Mutating a minibinder against a MaoC-like protein

A tryptophan on a helix, close to a strand whose backbone could pair with another protein's, marked the site on the target, a MaoC-like domain-containing protein from Actinomycetes. The binder was a minibinder of 69 residues. Nothing was tested at the bench, so all structures and changes in binding described here were computed predictions.

Target sequence: MTYAAAPGASTRTPEFEVNAPVPPFVRPAGLEAWNRYAAVNDEFVGIHMDDEAGQAAGYPGAIGMGNLVWGWLHCMVEDWLGDRGRLEHLECRFRVPALKGDEITCGGVVSGREVRADGTTVLELDLWAEKQTGERLTSAKGRVELSG

Starting binder sequence: MNQAEFEAWAERLAADLARLYPEPFAVEFEQDEDGDLHLSWQRLEGVDGPDVEVTRRPGYVLITFYRPR

The two are predicted to dock like this:
Amino acid sequence: MTYAAAPGASTRTPEFEVNAPVPPFVRPAGLEAWNRYAAVNDEFVGIHMDDEAGQAAGYPGAIGMGNLVWGWLHCMVEDWLGDRGRLEHLECRFRVPALKGDEITCGGVVSGREVRADGTTVLELDLWAEKQTGERLTSAKGRVELSG
Amino acid sequence: MNQAEFEAWAERLAADLARLYPEPFAVEFEQDEDGDLHLSWQRLEGVDGPDVEVTRRPGYVLITFYRPR
């Protein structure tokens, strides 16, 4: 039984090596579809609806779209990790809004791997979200602690 | 966004994050002179403090949840 002493073994986790891709995470930009999909995550539904509230109050819609993409990046990384790690840090920058009808693809790549003094393996991630046109909505960086 | 709008946006997002993450965290919001929004979320370990702490400056909000829900 190697639960507590699981080594950062050689090749058993190729998806956690530098340059390994994070599986793509594709979502349509639509309030109705997202409200149904995110029912269990009421907080992300509120972020999406904040776009409409913001526009009604004179805010640019981009603010709400940034919040939605922020949530998708969290979901992408957490889905990829499962119980094999946890997100430690996520930062991002938003410039270009997603418009209704766009298809948003989140992606990422392992950009770094190191072992801390306490034996914890840490991955650095380069992450992004882009429209179907190839236009990048955001670039992001993440850091993950692997379990075990 | 003007400062009041920015702070309201940041506080709303931070409240949503506090519902999502049960462990302590800090979230930083910045709007630069080009209008870009910068967000940074960080898990915290071994910290103690008030339930929540907020720092506000022009174009900047930092919210630390020592005891999120």

The binder's first helix lay against target residues I47, N67 and the tryptophan, W70, while its second strand paired with the target strand from E88 to F94. Each mutant was compared with the parent sequence, meaning the best binder up to that point.

Q42Y, in the second strand, left the rank about the same. The glutamine had hydrogen-bonded to the backbone of target E88 and rested against target H89, and the tyrosine kept only the H89 contact. Elsewhere, binder Y21 gained contact with target W70 while the first helix lost some of its own contacts. The mutation was not kept.

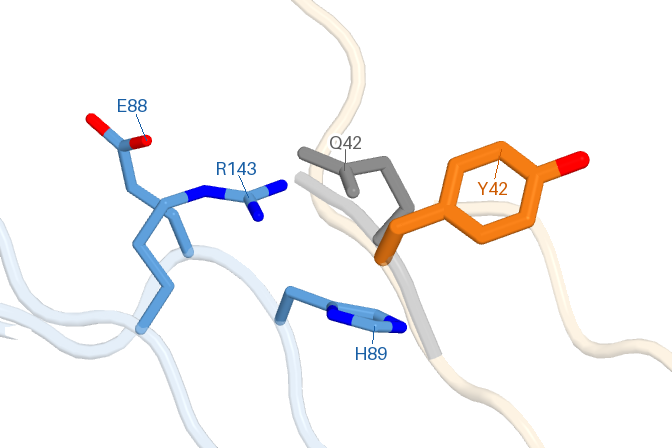
Q42Y, with the old side chain in gray, the new one in orange and target residues E88, H89 and R143 in blue. These views use one predicted model apiece and draw its polar contacts as dashes; the discussion ignores those that don't recur across predictions.

With D16F/S40R, predicted binding was stronger, and this mutant became the parent sequence. In the first helix, the aspartate had touched target I47, whereas the phenylalanine lay against target Y37 and N67. In the second strand, a serine that only grazed the target gave way to an arginine resting on target E91. The binder shifted, moving its L20 from target F44 to H74. Both larger side chains may have filled space at the interface, but neither was tried alone.

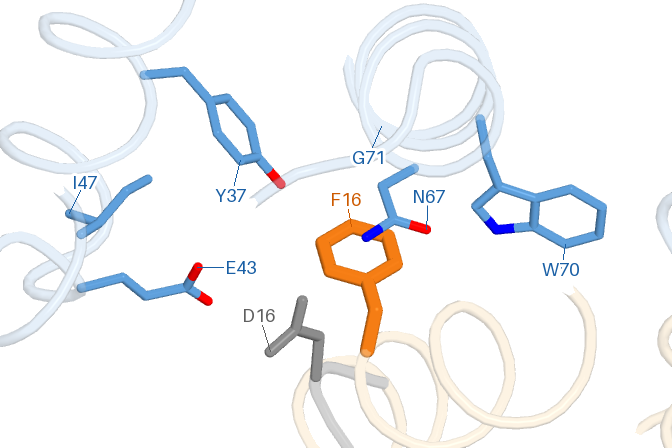
D16F among target residues including Y37, I47, N67 and W70.

L13F, in the first helix, ranked higher and was carried forward. Leucine had touched target G66 and N67; phenylalanine kept these neighbors and also reached target W70 and F94. A glycine leaves room on a helix surface, and the ring probably used that room to join the target's aromatic side chains. Binder R12 also gained a salt bridge to target E43, and binder R19 a hydrogen bond to the backbone of target N41.

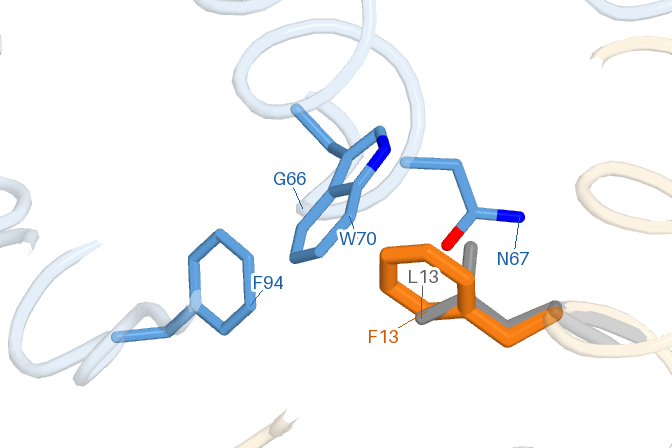
L13F with target G66, N67, W70 and F94, the old binder overlaid on the new pose.

H38Y/R43W weakened predicted binding and was dropped. Both positions lay in the second strand. Tyrosine leaned on target R93 as histidine had. Tryptophan stayed against target R86 and E88 but lost the arginine's backbone hydrogen bond to E88, and neighboring binder Q42 lost hydrogen bonds too. Looser strand pairing may have outweighed a new salt bridge between binder R40 and target E91.

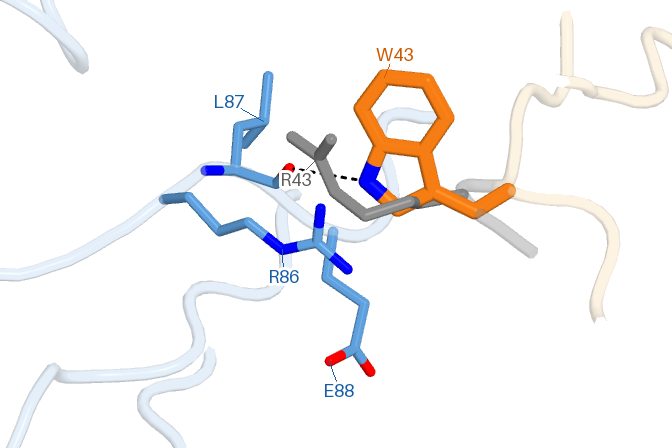
R43W beside target R86, L87 and E88.

The W41R mutant ranked far lower. From the second strand, the tryptophan had spread across target W70 and the stretch from L87 to L90. Arginine kept the backbone hydrogen bonds, but its side chain lay only against W70, and binder R43 lost its bonds to the target backbone. A flexible, charged chain was apparently a poor substitute for a broad ring spanning the target's helix and strand.

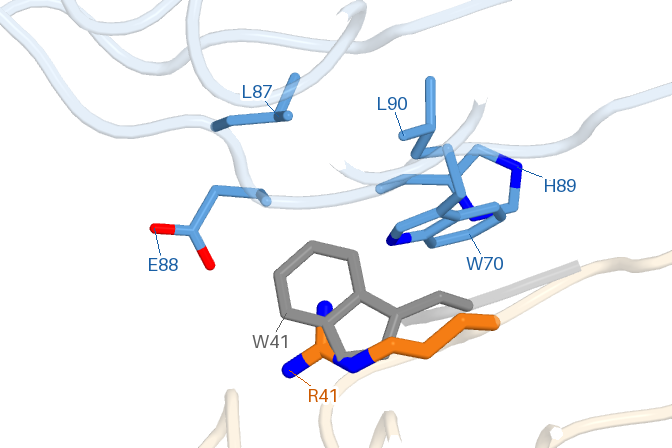
W41R with target W70 and L87 through L90.

Predicted binding was also weaker for L20H, in the first helix. The leucine had rested on target H74, while the histidine found no lasting partner. The more polar ring probably fitted this spot less well, and the parent sequence kept its leucine.

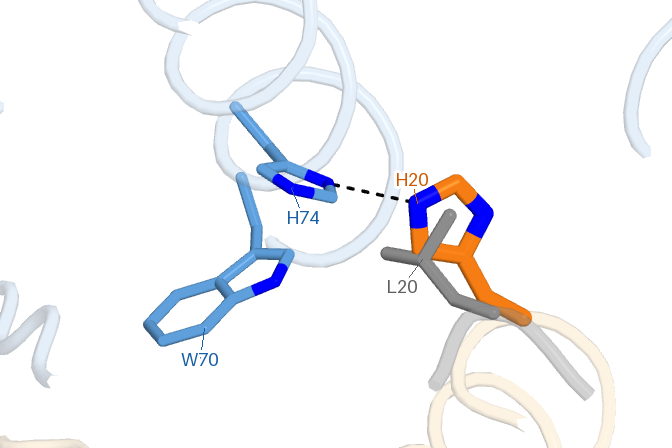
L20H near target W70 and H74.

F25A/L39V ranked higher and became the new parent sequence. Position 25, in the first strand, had no stable contact with the target before or after. In the second strand, valine kept the leucine's contact with target W70 and its backbone bond to target C92, and added contact with target F94. Beta-branched residues favor strands, which may have helped, although an indirect contribution from F25A could not be excluded.

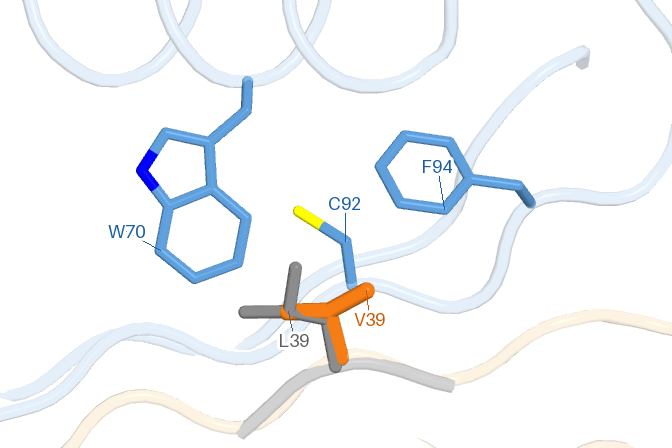
L39V with target W70, C92 and F94.

V39I made little difference to predicted binding, so valine stayed. Isoleucine met the same target residues in the same way. Since it too is beta-branched, the result suggested that shape mattered more here than one extra carbon.

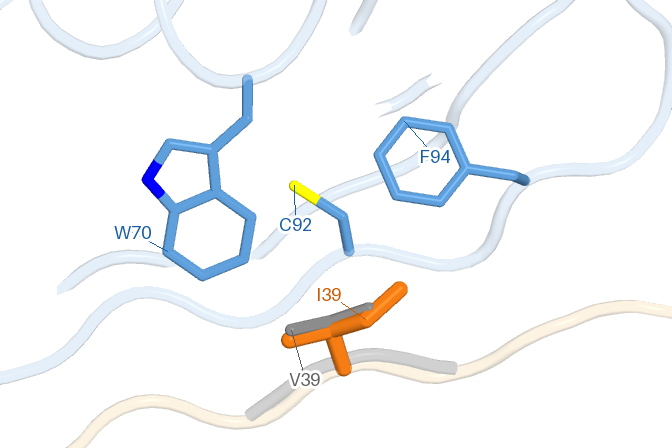
V39I with target W70, C92 and F94.

L17Y/D34E ranked lower than the parent sequence. Tyrosine in the first helix still touched target W70, and glutamate in the loop preserved the salt bridge to target R93. Binder F13, however, lost its contact with W70. The bulkier tyrosine may have crowded its neighbor away, though the two mutations were not separated.

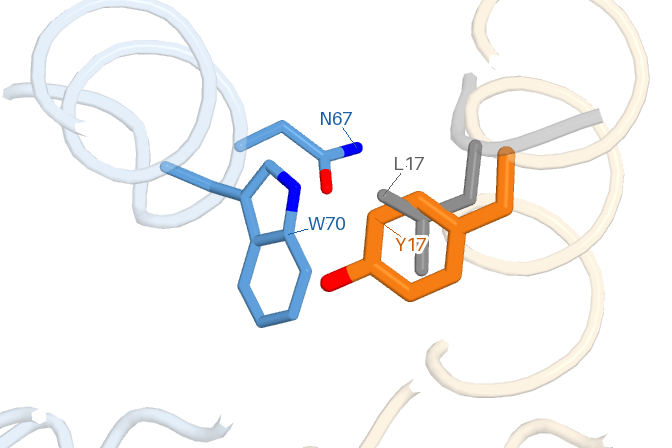
L17Y beside target N67 and W70.

For L37M/R43Q, both in the second strand, the rank hardly moved, and neither was kept. Methionine retained the backbone bond to target F94 and added side-chain contact with it. Glutamine removed a positive charge from beside target R86 and gave up contacts with target R86 and L87, yet held the backbone bond to target E88 that tryptophan had lost. Gains and losses may have cancelled.

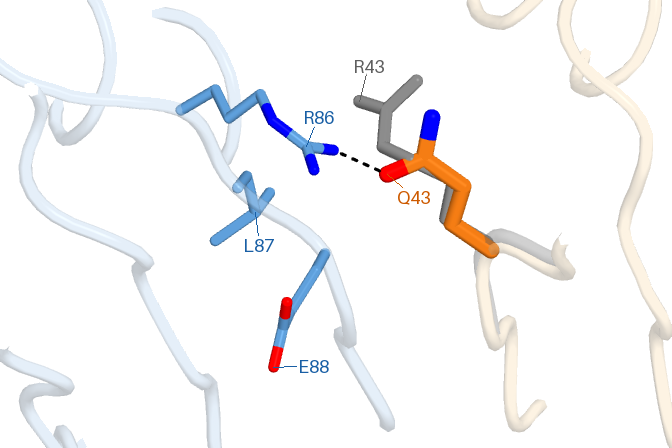
R43Q beside target R86, L87 and E88.

F13L/Y21L gave weaker predicted binding. Back at position 13, leucine touched only target N67, and binder R12 lost its salt bridge to target E43. In the loop after the helix, leucine at 21 stayed against target W70 and H74 but could not form the tyrosine's hydrogen bonds to them. The result agreed with the earlier gain from L13F, leaving the cost of Y21L itself uncertain.

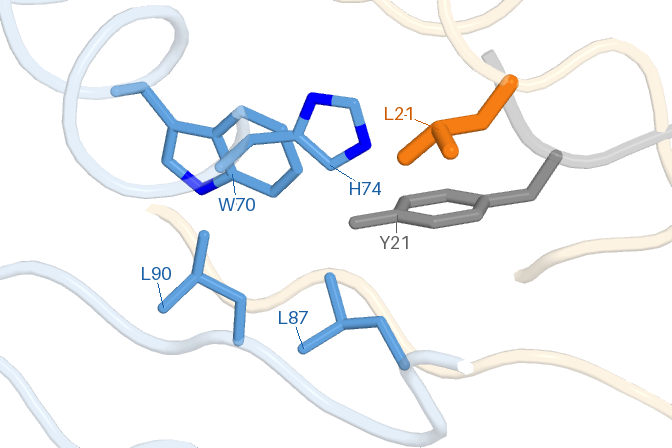
Y21L with target W70, H74, L87 and L90.

H38T/T55I ranked far lower. Histidine in the second strand had lain against target R93, whereas threonine made no lasting contact, and the binder adopted a different pose. Position 55, in the third strand, had no stable target contact in either form. Loss of the ring against R93 or a change within the binder's fold could have been responsible.

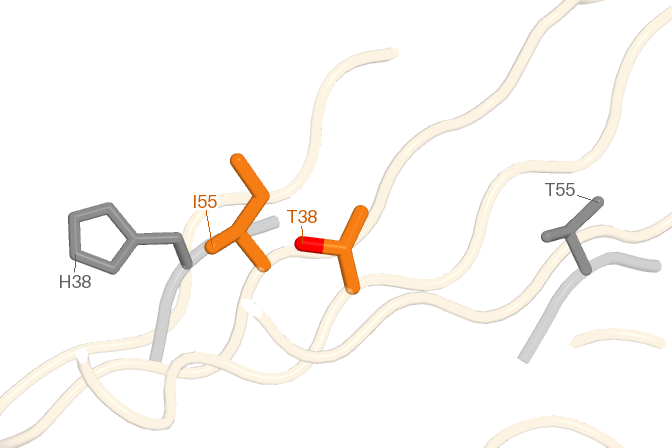
H38T and T55I, with the old binder overlaid on the new pose.

Predicted binding was much weaker with F16H/Q42P. Phenylalanine had sat against target Y37, N67 and W70, which histidine only brushed. Proline lost the glutamine's hydrogen bonds to target H89, R143 and the E88 backbone. The pose shifted, and binder D34 lost its salt bridge to target R93. Proline lacks a backbone NH and tends to distort strands, so both helix and strand contacts may have suffered directly.

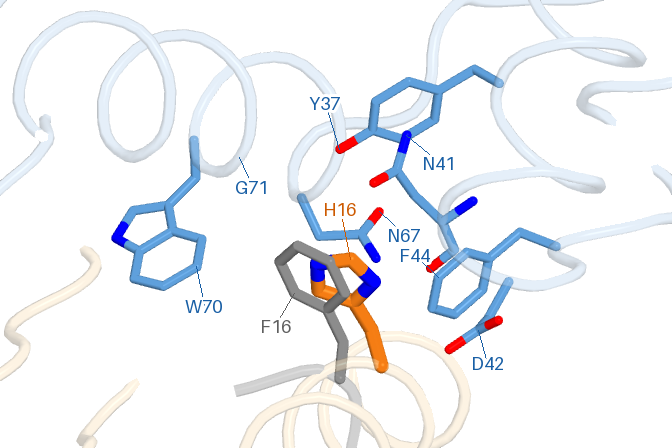
F16H among target residues including Y37, N41, N67 and W70.

G46P/V54I ranked about level with the parent sequence and was not adopted. Neither loop position 46 nor position 54 in the third strand engaged the target steadily, before or after. Proline was apparently tolerable in this loop, outside the paired strand.

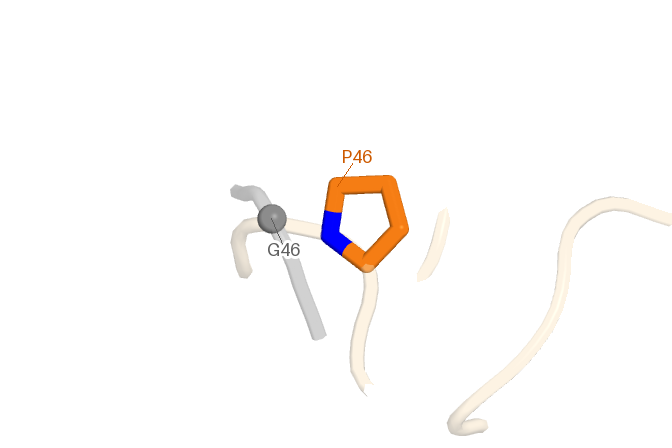
G46P in the binder, with no target residue near enough to show.

R19K/E45D left predicted binding essentially unchanged, and the parent sequence stood. In the first helix, lysine kept the hydrogen bond to the backbone of target N41 but lost the arginine's other contacts with that residue. In the loop, the shorter aspartate lost both a salt bridge to target R86 and an unfavorable approach to target E145. These polar contacts seemed to contribute little on balance.

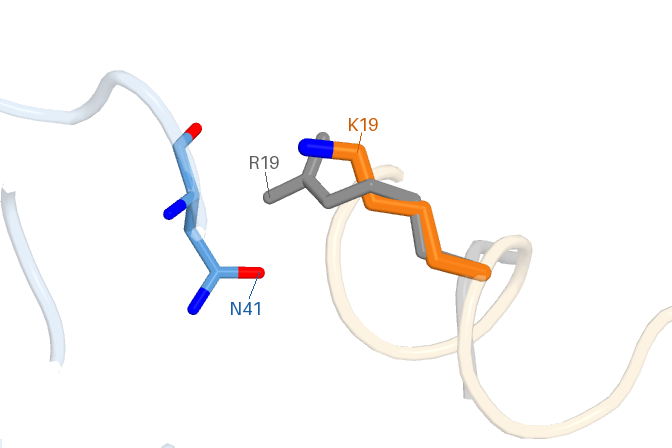
R19K beside target N41.

L37S ranked far lower. The leucine's backbone had hydrogen-bonded to target F94; with serine, that bond disappeared and the binder sat in a different pose. Serine has the same backbone groups, so contacts alone did not explain the loss. Since methionine had been tolerated, a sizable nonpolar side chain may have been needed to hold this end of the strand in place.

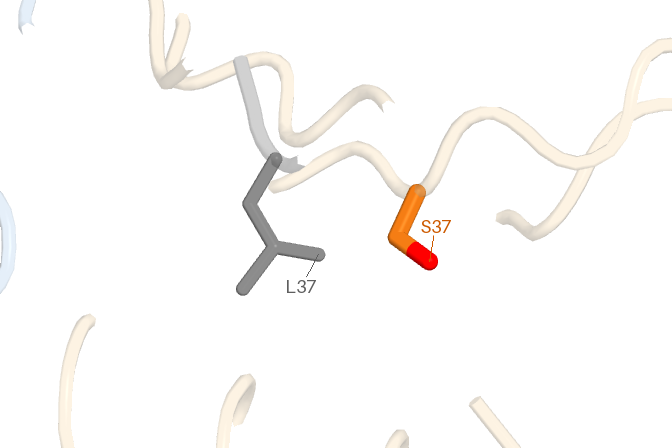
L37S, with the old binder overlaid on the new pose.

F13V/L17R, both in the first helix, made predicted binding far weaker. Valine touched target N67 and W70 but no longer reached target G66 or F94. Arginine stayed on W70 and added a hydrogen bond to target H74, while binder F16 lost contact with N67 and W70. Shrinking one nonpolar side chain and putting a charge in place of another probably disrupted the cluster around the target's tryptophan.

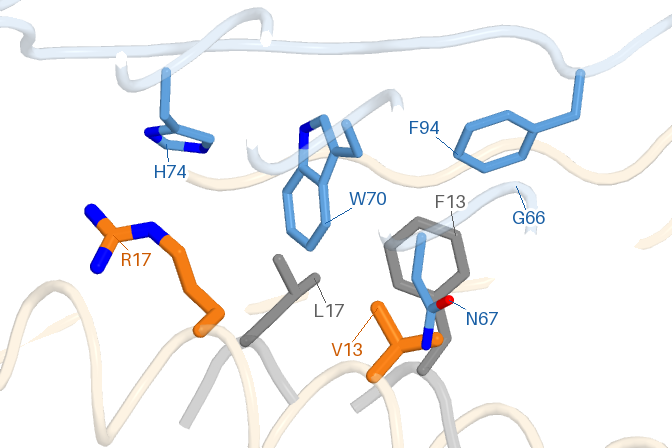
F13V and L17R with target G66, N67, W70, H74 and F94.

The best design overall carried L13F/D16F/F25A/L39V/S40R. It ranked far higher than the starting binder, and its interface was predicted with confidence.

Final binder sequence: MNQAEFEAWAERFAAFLARLYPEPAAVEFEQDEDGDLHVRWQRLEGVDGPDVEVTRRPGYVLITFYRPR

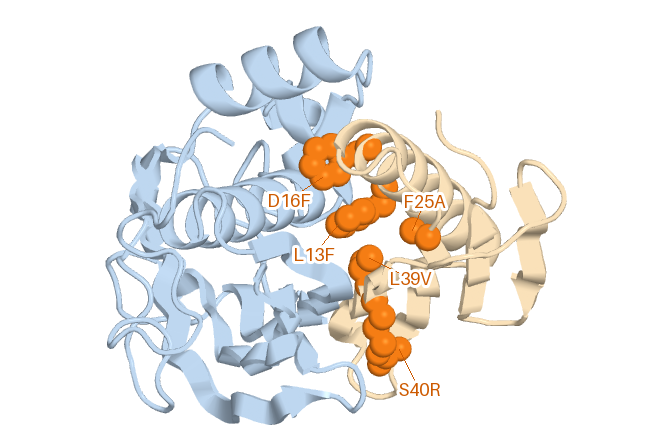
The final complex, with the target in pale blue, the binder in pale orange and the side chains that differ from the start as orange spheres.

The predictions favored a binder that surrounded target W70 with aromatic and aliphatic side chains. Single mutants gave the clearest support to phenylalanine at binder position 13, tryptophan at 41 and leucine at 20, the last facing target H74. Paired mutations pointed, less directly, to phenylalanine at 16, leucine at 17, a hydrogen-bonding tyrosine at 21 and valine at 39, where isoleucine served about as well.

They also favored a second strand whose backbone stayed paired with target E88, L90, C92 and F94. That strand fared best with leucine or methionine at binder position 37, histidine at 38, arginine at 40 and arginine or glutamine at 43, while binder positions 19, 45, 46 and 54 accepted the substitutions tried. The changes to avoid were those seen in lower-ranked mutants: charged or smaller side chains at 13, 17 and 41, extra bulk at 17 or 43, histidine at 16 or 20, small polar residues at 37 or 38, and proline within the pairing strand.